# Refining a helical minibinder against an NYN domain protein

The binder covers a largely helical surface of an NYN domain-containing protein, where nonpolar and aromatic side chains lie between charged rims. The binder, 86 residues long, meets this surface with its second and third helices.

Target sequence: MQKVKKNNAYIDGANLHKGIGQLNWDFDYGKFRVWLREKYGVGQAYLFLGFISKYKALYTRLQEQGYTLVFKDITYDGKGKVKGNCDADIVVKVMKDAYEENFEQAILVSSDGDYASLVSFLLEKKKIQSVLSPALPQKCSILLKRTGVKISYLNDQKTILSGKPSDKKKKPPVRTKSHKGLSRGDGFSVQ

Starting binder: MTLKELEEILKKLEKKLDYIEKNYKETLAKAYLAMFKFVFNKLVTAFKKAKDEDKRKTLKEFIIRVARMMVEISEILKKERKKKKQ

The two are predicted to dock like this:
């Protein structure tokens, strides 16, 4: 009798942050962690980040939401910008976990074509279920698409992943004129 | 160690895997797996120290090549141990 292994998510934090910044809705990391568990059977969600001290409160919140943060050493380019190359750290972790049989299938969260070789290998071994692209379809790397892996786009999941409630259907009952100010008195309570 | 020297090492490891696929011996396969793990760890260390982007890309591909060999020989070991227990 074989033990049932859970899936693992491997998340390129910089790529995710960039991609969700281009969406026109507020992405909720807490809902994303829940969705990964419920939709994809994710037991460990590894989030790869460069550590930047001013974001400490964000990192604490992410850990509390159920992410396992993996910090890489930060390097800087000649302009002082963070040289975010988490893809090798992700490749190393995924390959070690695959070798050690620590997951049933991987979910890779990135739109970056630098992962194409990793994805192709995991497909050969039947160890990847999906790529989740933070980028819109036209901005997702053609190299990833050419691997033949299933790609799902986070923008298609606004209803599930948005942290803001949808607009309330009601507007305050208006009419400012029938009771000056009172026609909106009920609007504070509603609805 | 240069990228050329590393690539030559990888080619030798690939030949060792080919040999085990055709001439399975458990103790030799385990020794080769340990060798692959050693080279994998050295490649990871070299990657973390590398600053040149072309060098980093090459080392990443080398890491994947060795990791493939580690997975493949582990599958062979598992398969062959299953035969012995039947």
């Amino acid at each position: 009798m074989q033990k049932v292994k859970k899936n693992n998510a491997y998340i390129d934090g910089a790529n995710l942050h960039k991609g969700i910044g281009q969406l026109n809705w507020d992405f909720d990391y807490g809902k994303f962690r829940v969705w990964l568990r419920e939709k994809y059977g994710v037991g460990q969600a590894y989030l790869f980040l460069g550590f930047i001290s001013k974001y400490k409160a964000l990192y604490t919140r992410l850990q509390e939401q159920g992410y396992t943060l993996v910090f890489k050493d930060i390097t800087y380019d000649g302009k002082g910008k963070v040289k975010g190359n988490c893809d090798a750290d992700i490749v190393v972790k995924v390959m070690k976990d695959a070798y050690e049989e620590n997951f049933e299938q991987a979910i890779l969260v990135s739109s970056d074509g630098d992962y194409a070789s990793l994805v192709s290998f995991l497909l050969e071994k039947k160890k990847i279920q999906s790529v989740l692209s933070p980028a819109l379809p036209q901005k997702c790397s053609i190299l990833l698409k050419r691997t033949g892996v299933k790609i799902s786009y986070l923008n298609d999941q606004k209803t599930i992943l948005s942290g803001k409630p949808s607009d309330k259907k009601k507007k305050p009952p208006v009419r400012t004129k029938s009771h000056k100010g009172l026609s909106r008195g009920d609007g504070f309570s509603v609805q | 160690m240069t990228l050329k020297e590393l690539e030559e090492i990888l080619k030798k490891l690939e030949k060792k895997l080919d040999y085990i696929e055709k001439n399975y011996k458990e103790t030799l396969a385990k020794a080769y797996l340990a060798m692959f793990k050693f080279v994998f760890n050295k490649l990871v260390t070299a990657f973390k120290k590398a600053k040149d982007e072309d060098k980093r890309k090459t080392l990443k591909e080398f890491i994947i090549r060795v990791a493939r060999m580690m997975v493949e020989i582990s599958e062979i070991l598992k398969k062959e141990r299953k035969k012995k227990k039947q």

The nonpolar stretch runs from target A88 through V91, V92 and M95 to Y99 and F121. Target D87, D89 and D114 border one end, and E100, E101, E124 and K125 the other.

All structures and changes in binding described here are computed, and none is measured. Each mutant carries two swaps in the binder and is compared with the incumbent, the best design so far.

## Helix 3 and the aromatic patch

The first mutant combines I64T and R68Y. I64 rests against target V91, while R68 lies on target F121 and forms a salt bridge with E124. The result is a far poorer predicted binder, with no reliable placement on the target. Threonine offers less nonpolar surface and tyrosine cannot keep the salt bridge, so either loss could matter.

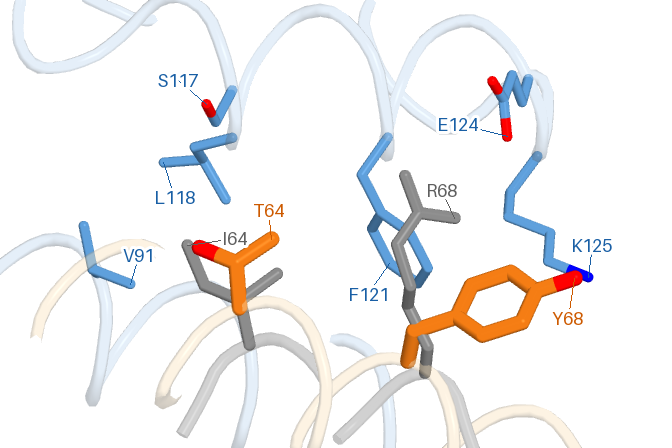
R68Y and I64T near target V91, F121 and E124, with old side chains in gray, new ones in orange and target residues in blue. Throughout, dashed lines are the polar contacts of just the one model drawn; the text goes by what most predictions agree on, which may be fewer bonds.

Next come I64M, again at the contact with target V91, and V71F, where valine touches target Y99 and F121. This mutant is a better predicted binder and becomes the incumbent. M64 now reaches target M95 as well as V91, and F71 spreads across A98, Y99, F121 and K125. The larger side chains probably fill the surface more completely, outweighing a lost hydrogen bond from binder E61 to target S117.

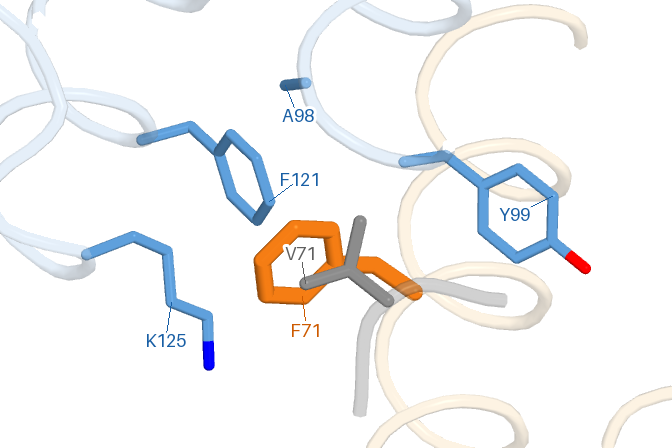
V71F among target A98, Y99, F121 and K125.

A67E replaces an alanine touching target M95, and E75W a glutamate that has no lasting contact in the incumbent. Together they give a far poorer predicted binder, and no dependable complex emerges. Forcing a charge against the nonpolar methionine is a plausible cause, though the bulky tryptophan may contribute.

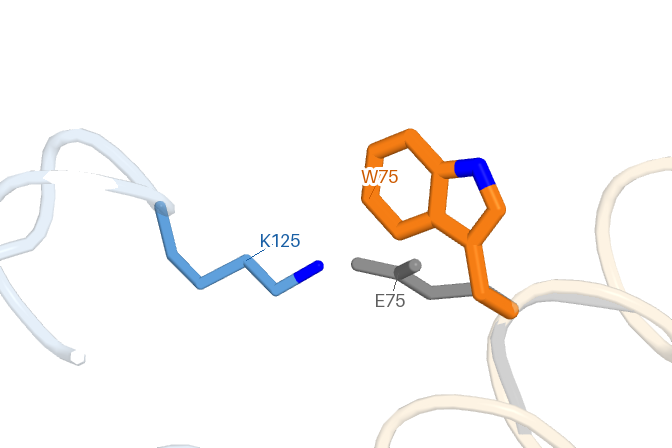
E75W near target K125, with the mutant laid onto the earlier design's pose.

## Helix 2 near target A88

F47M changes a phenylalanine lying against target A88, and K48M its neighbor, which makes no regular contact. The mutant is a much poorer predicted binder whose position on the target is uncertain. A flexible methionine may be a weak substitute for the broad, rigid ring.

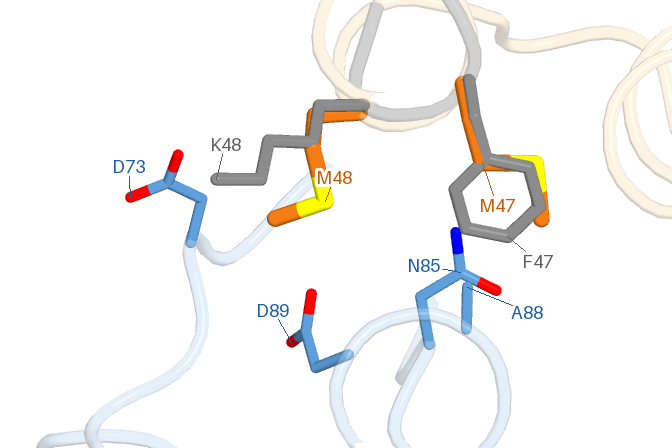
F47M and K48M near target N85, A88 and D89.

F47L revisits the contact with target A88, alongside S74I, where serine touches target Y99. A poorer predicted binder results. L47 still meets A88 and I74 still meets Y99, so the contacts alone do not explain the drop.

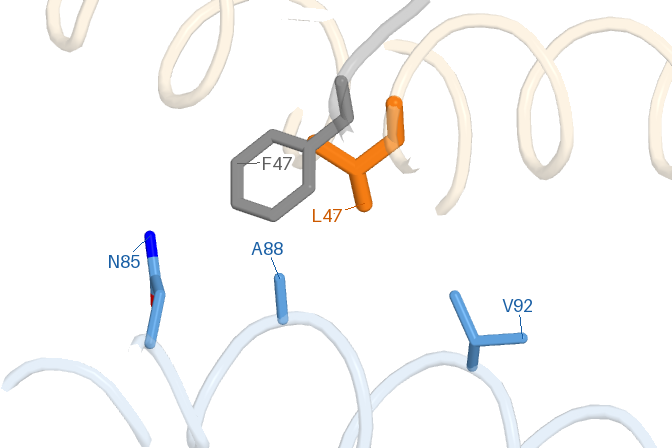
F47L beside target N85, A88 and V92.

F47E alters the same ring, paired with E53R at a glutamate that just grazes target N85. This too is a poorer predicted binder. E47 sits near the like charge of target D87, R53 finds no stable partner, and binder M64 shifts from target V91 to S117. New salt bridges, from binder K48 to target D89 and binder K60 to target D114, apparently cannot offset the repulsion and lost nonpolar contact.

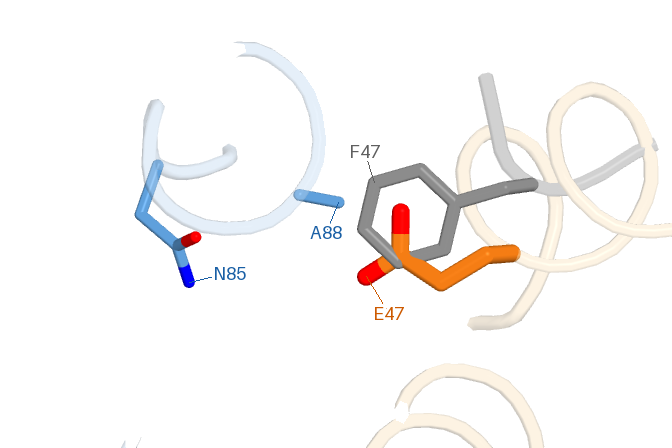
F47E beside target N85 and A88.

## The central stretch and its edges

L33H replaces a leucine touching target Y99, and M64F the methionine on target V91 and M95. The mutant is neither a better nor a poorer predicted binder to any clear degree, so the incumbent stays. H33 loses its hold on the target, while F64 turns toward S117 and F121. Both swaps may be tolerated, or their effects may cancel.

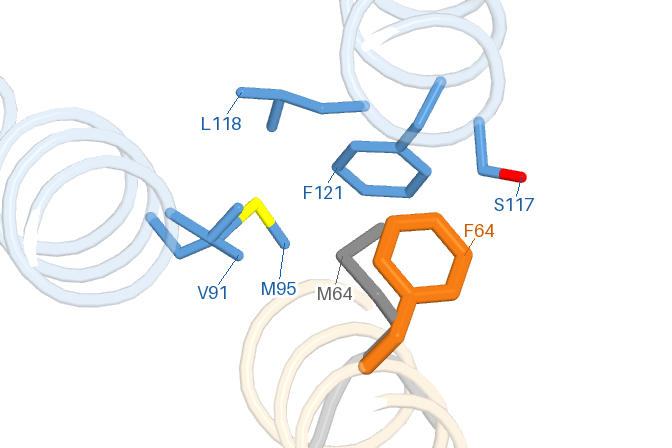
M64F among target V91, M95, S117, L118 and F121.

R56K changes an arginine that brushes target N85, and E75P a glutamate without a lasting partner. The outcome is a far poorer predicted binder that cannot be placed with confidence. Proline breaks a helix's backbone hydrogen bonding, making it the likelier cause: even a position with no contact can matter to the fold.

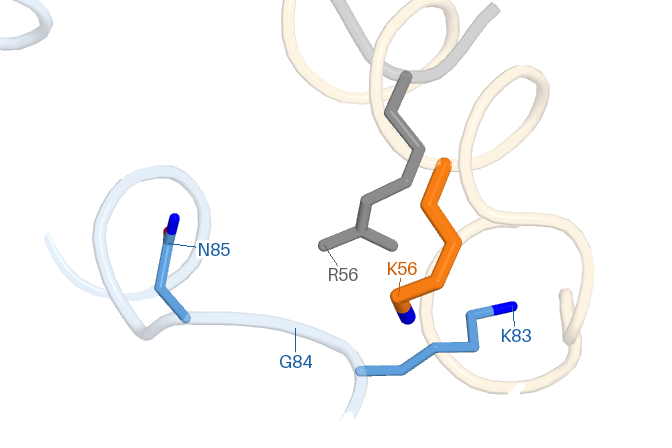
R56K near target K83, G84 and N85.

V44A and I63L alter two residues that both press against target V92. This pair makes a far better predicted binder and takes over as incumbent. A44 keeps the V92 contact, while L63 only skims V91 and V92. Binder F40 now reaches target M95 and K96, and binder F47 adds V91, although binder K60 loses its salt bridge to D87 and binder M64 and A67 loosen from V91 and M95, respectively. Less branched bulk around V92 may let helix 2 settle closer.

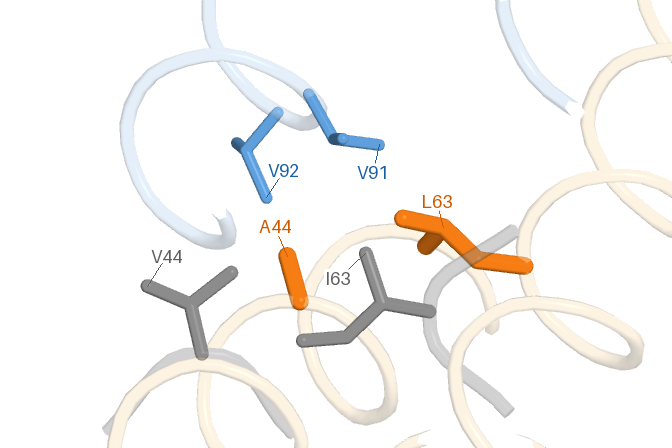
V44A and I63L beside target V91 and V92.

F47D replaces the ring now on target A88 and V91, and F71L the ring spanning target A98, Y99, F121 and K125. The mutant is a much poorer predicted binder, with no trustworthy bound arrangement. Aspartate would bring negative charge toward an acidic rim, and leucine offers less surface than phenylalanine, so both ends of the interface probably suffer.

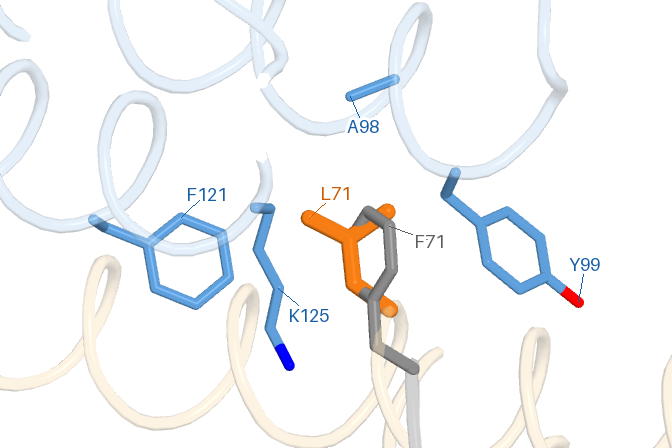
F71L among target A98, Y99, F121 and K125.

A44V restores valine opposite target V92, while A67N changes an alanine in light contact with target M95 and F121. Here the model gives a far poorer predicted binder and no convincing complex. Valine was accommodated earlier but may crowd the resettled interface, and asparagine puts a polar group in a tight nonpolar space.

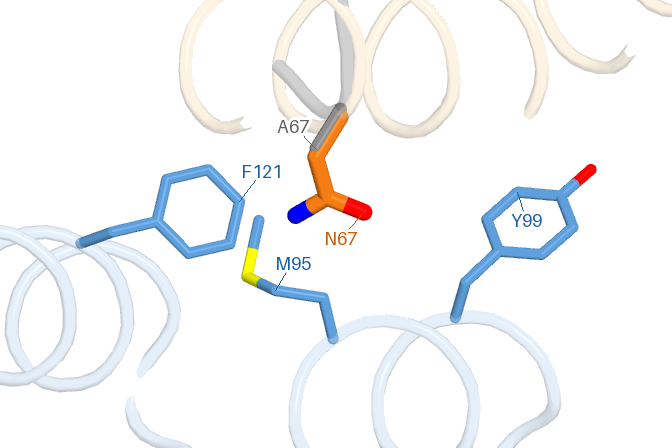
A67N near target M95, Y99 and F121, with the mutant laid onto the earlier design's pose.

## Around target Y99 and the charged rims

K37F replaces a lysine lying along target Y99, and K60Y one that hydrogen-bonds to the backbone of target D114. They yield a far poorer predicted binder. F37 touches target K96 instead, while Y60 contacts C86, V91 and S117 and hydrogen-bonds to the backbone of D114 and L118. Binder R56 loses its salt bridge to target D87. Added contacts are no guarantee of improvement, and these acidic rims may prefer positive charge to rings.

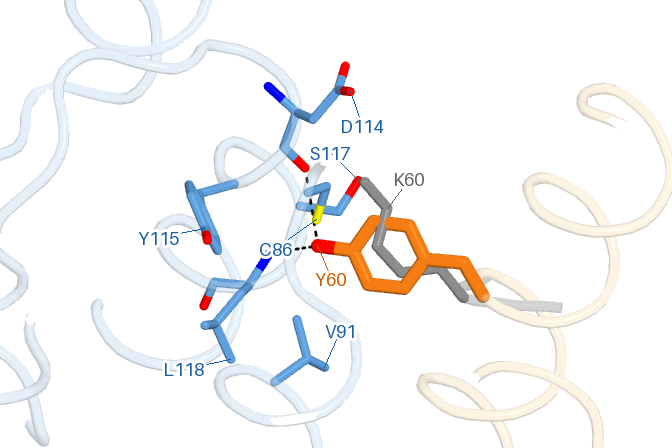
K60Y among target C86, V91, D114, S117 and L118.

T27K changes a threonine with no regular target contact, and M70I a methionine resting on target Y99. The mutant is a better predicted binder and is carried forward. K27 finds no partner, and I70 stays on Y99. Elsewhere, binder K37 gains a salt bridge to target E100, binder F40 reaches Y99 and binder N41 hydrogen-bonds to K96, while binder S74 loses its hydrogen bond to Y99. A small repositioning of helix 2 may explain the gain, but neither swap can be credited alone.

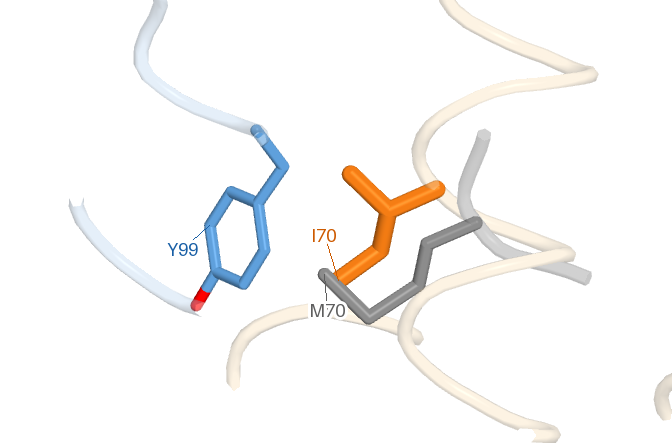
M70I beside target Y99.

K48L replaces a lysine that touches target V92 and forms a salt bridge with D89, and R56K an arginine paired with target D87. This is about as good a predicted binder as the incumbent, which is kept. L48 covers target A88, D89 and V92, K56 merely brushes N85 and A88, and binder M64 adds L118. Nonpolar contact may compensate for the lost salt bridges. Tolerance of R56K here also points toward proline as the earlier problem.

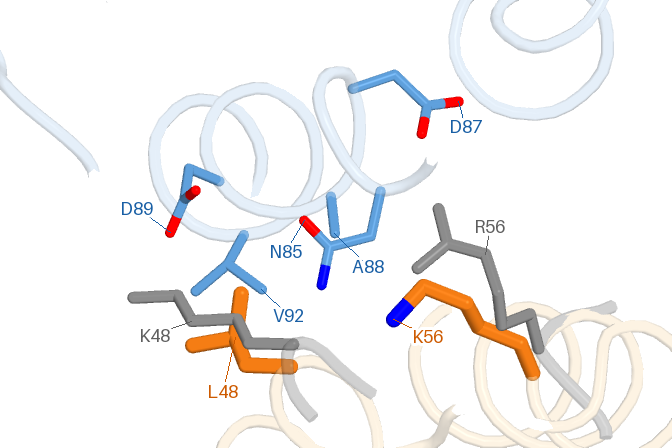
K48L and R56K near target N85, D87, A88, D89 and V92.

A34K and S74V change two residues that lack a consistent target contact. The mutant is an essentially unchanged predicted binder, and neither swap is retained. K34 remains unpartnered, V74 just reaches target E101, and binder M64 again adds L118. Both positions seem peripheral in this design.

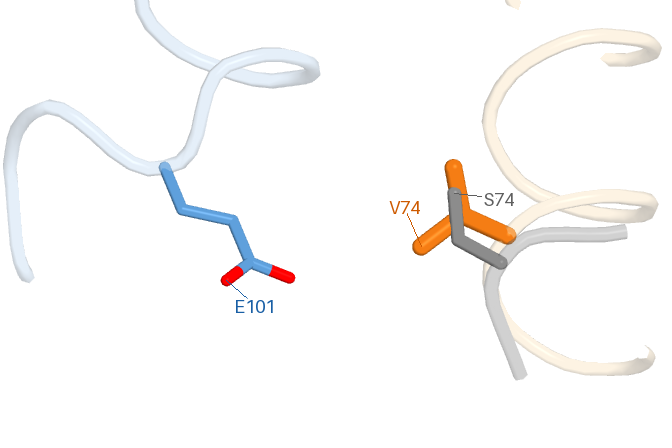
S74V near target E101.

## What the target wants

The best design carries T27K, V44A, I63L, I64M, M70I and V71F. It is a far better predicted binder than the start, with a confidently modelled interface.

Final binder: MTLKELEEILKKLEKKLDYIEKNYKEKLAKAYLAMFKFVFNKLATAFKKAKDEDKRKTLKEFLMRVARMIFEISEILKKERKKKKQ

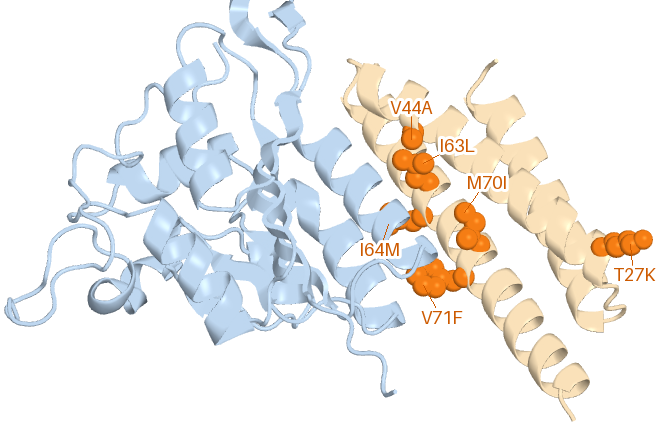
The whole final complex, with the target in pale blue, the binder in pale orange and side chains that differ from the start as orange spheres.

Because the swaps come in pairs, preferences at single positions are inferences. The predictions favor aromatic rings at binder position 47, over target A88, V91 and V92, and at 71, over target A98, Y99, F121 and K125. Between them, binder F40 covers target M95, K96 and Y99, and a large nonpolar residue at 64 reaches M95 and F121. Alanine suits binder positions 44 and 67, with leucine at 63 and isoleucine at 70 completing the nonpolar center.

At the rims, the predictions favor keeping positive side chains: binder K37, R68 and K78 pair with target E100, E124 and E101, and binder K60 meets the backbone of D114. The salt bridges from binder K48 and R56 appear more negotiable. The changes to avoid are acids at binder position 47, polar or charged groups at 67, rings replacing both K37 and K60, and proline within helix 3.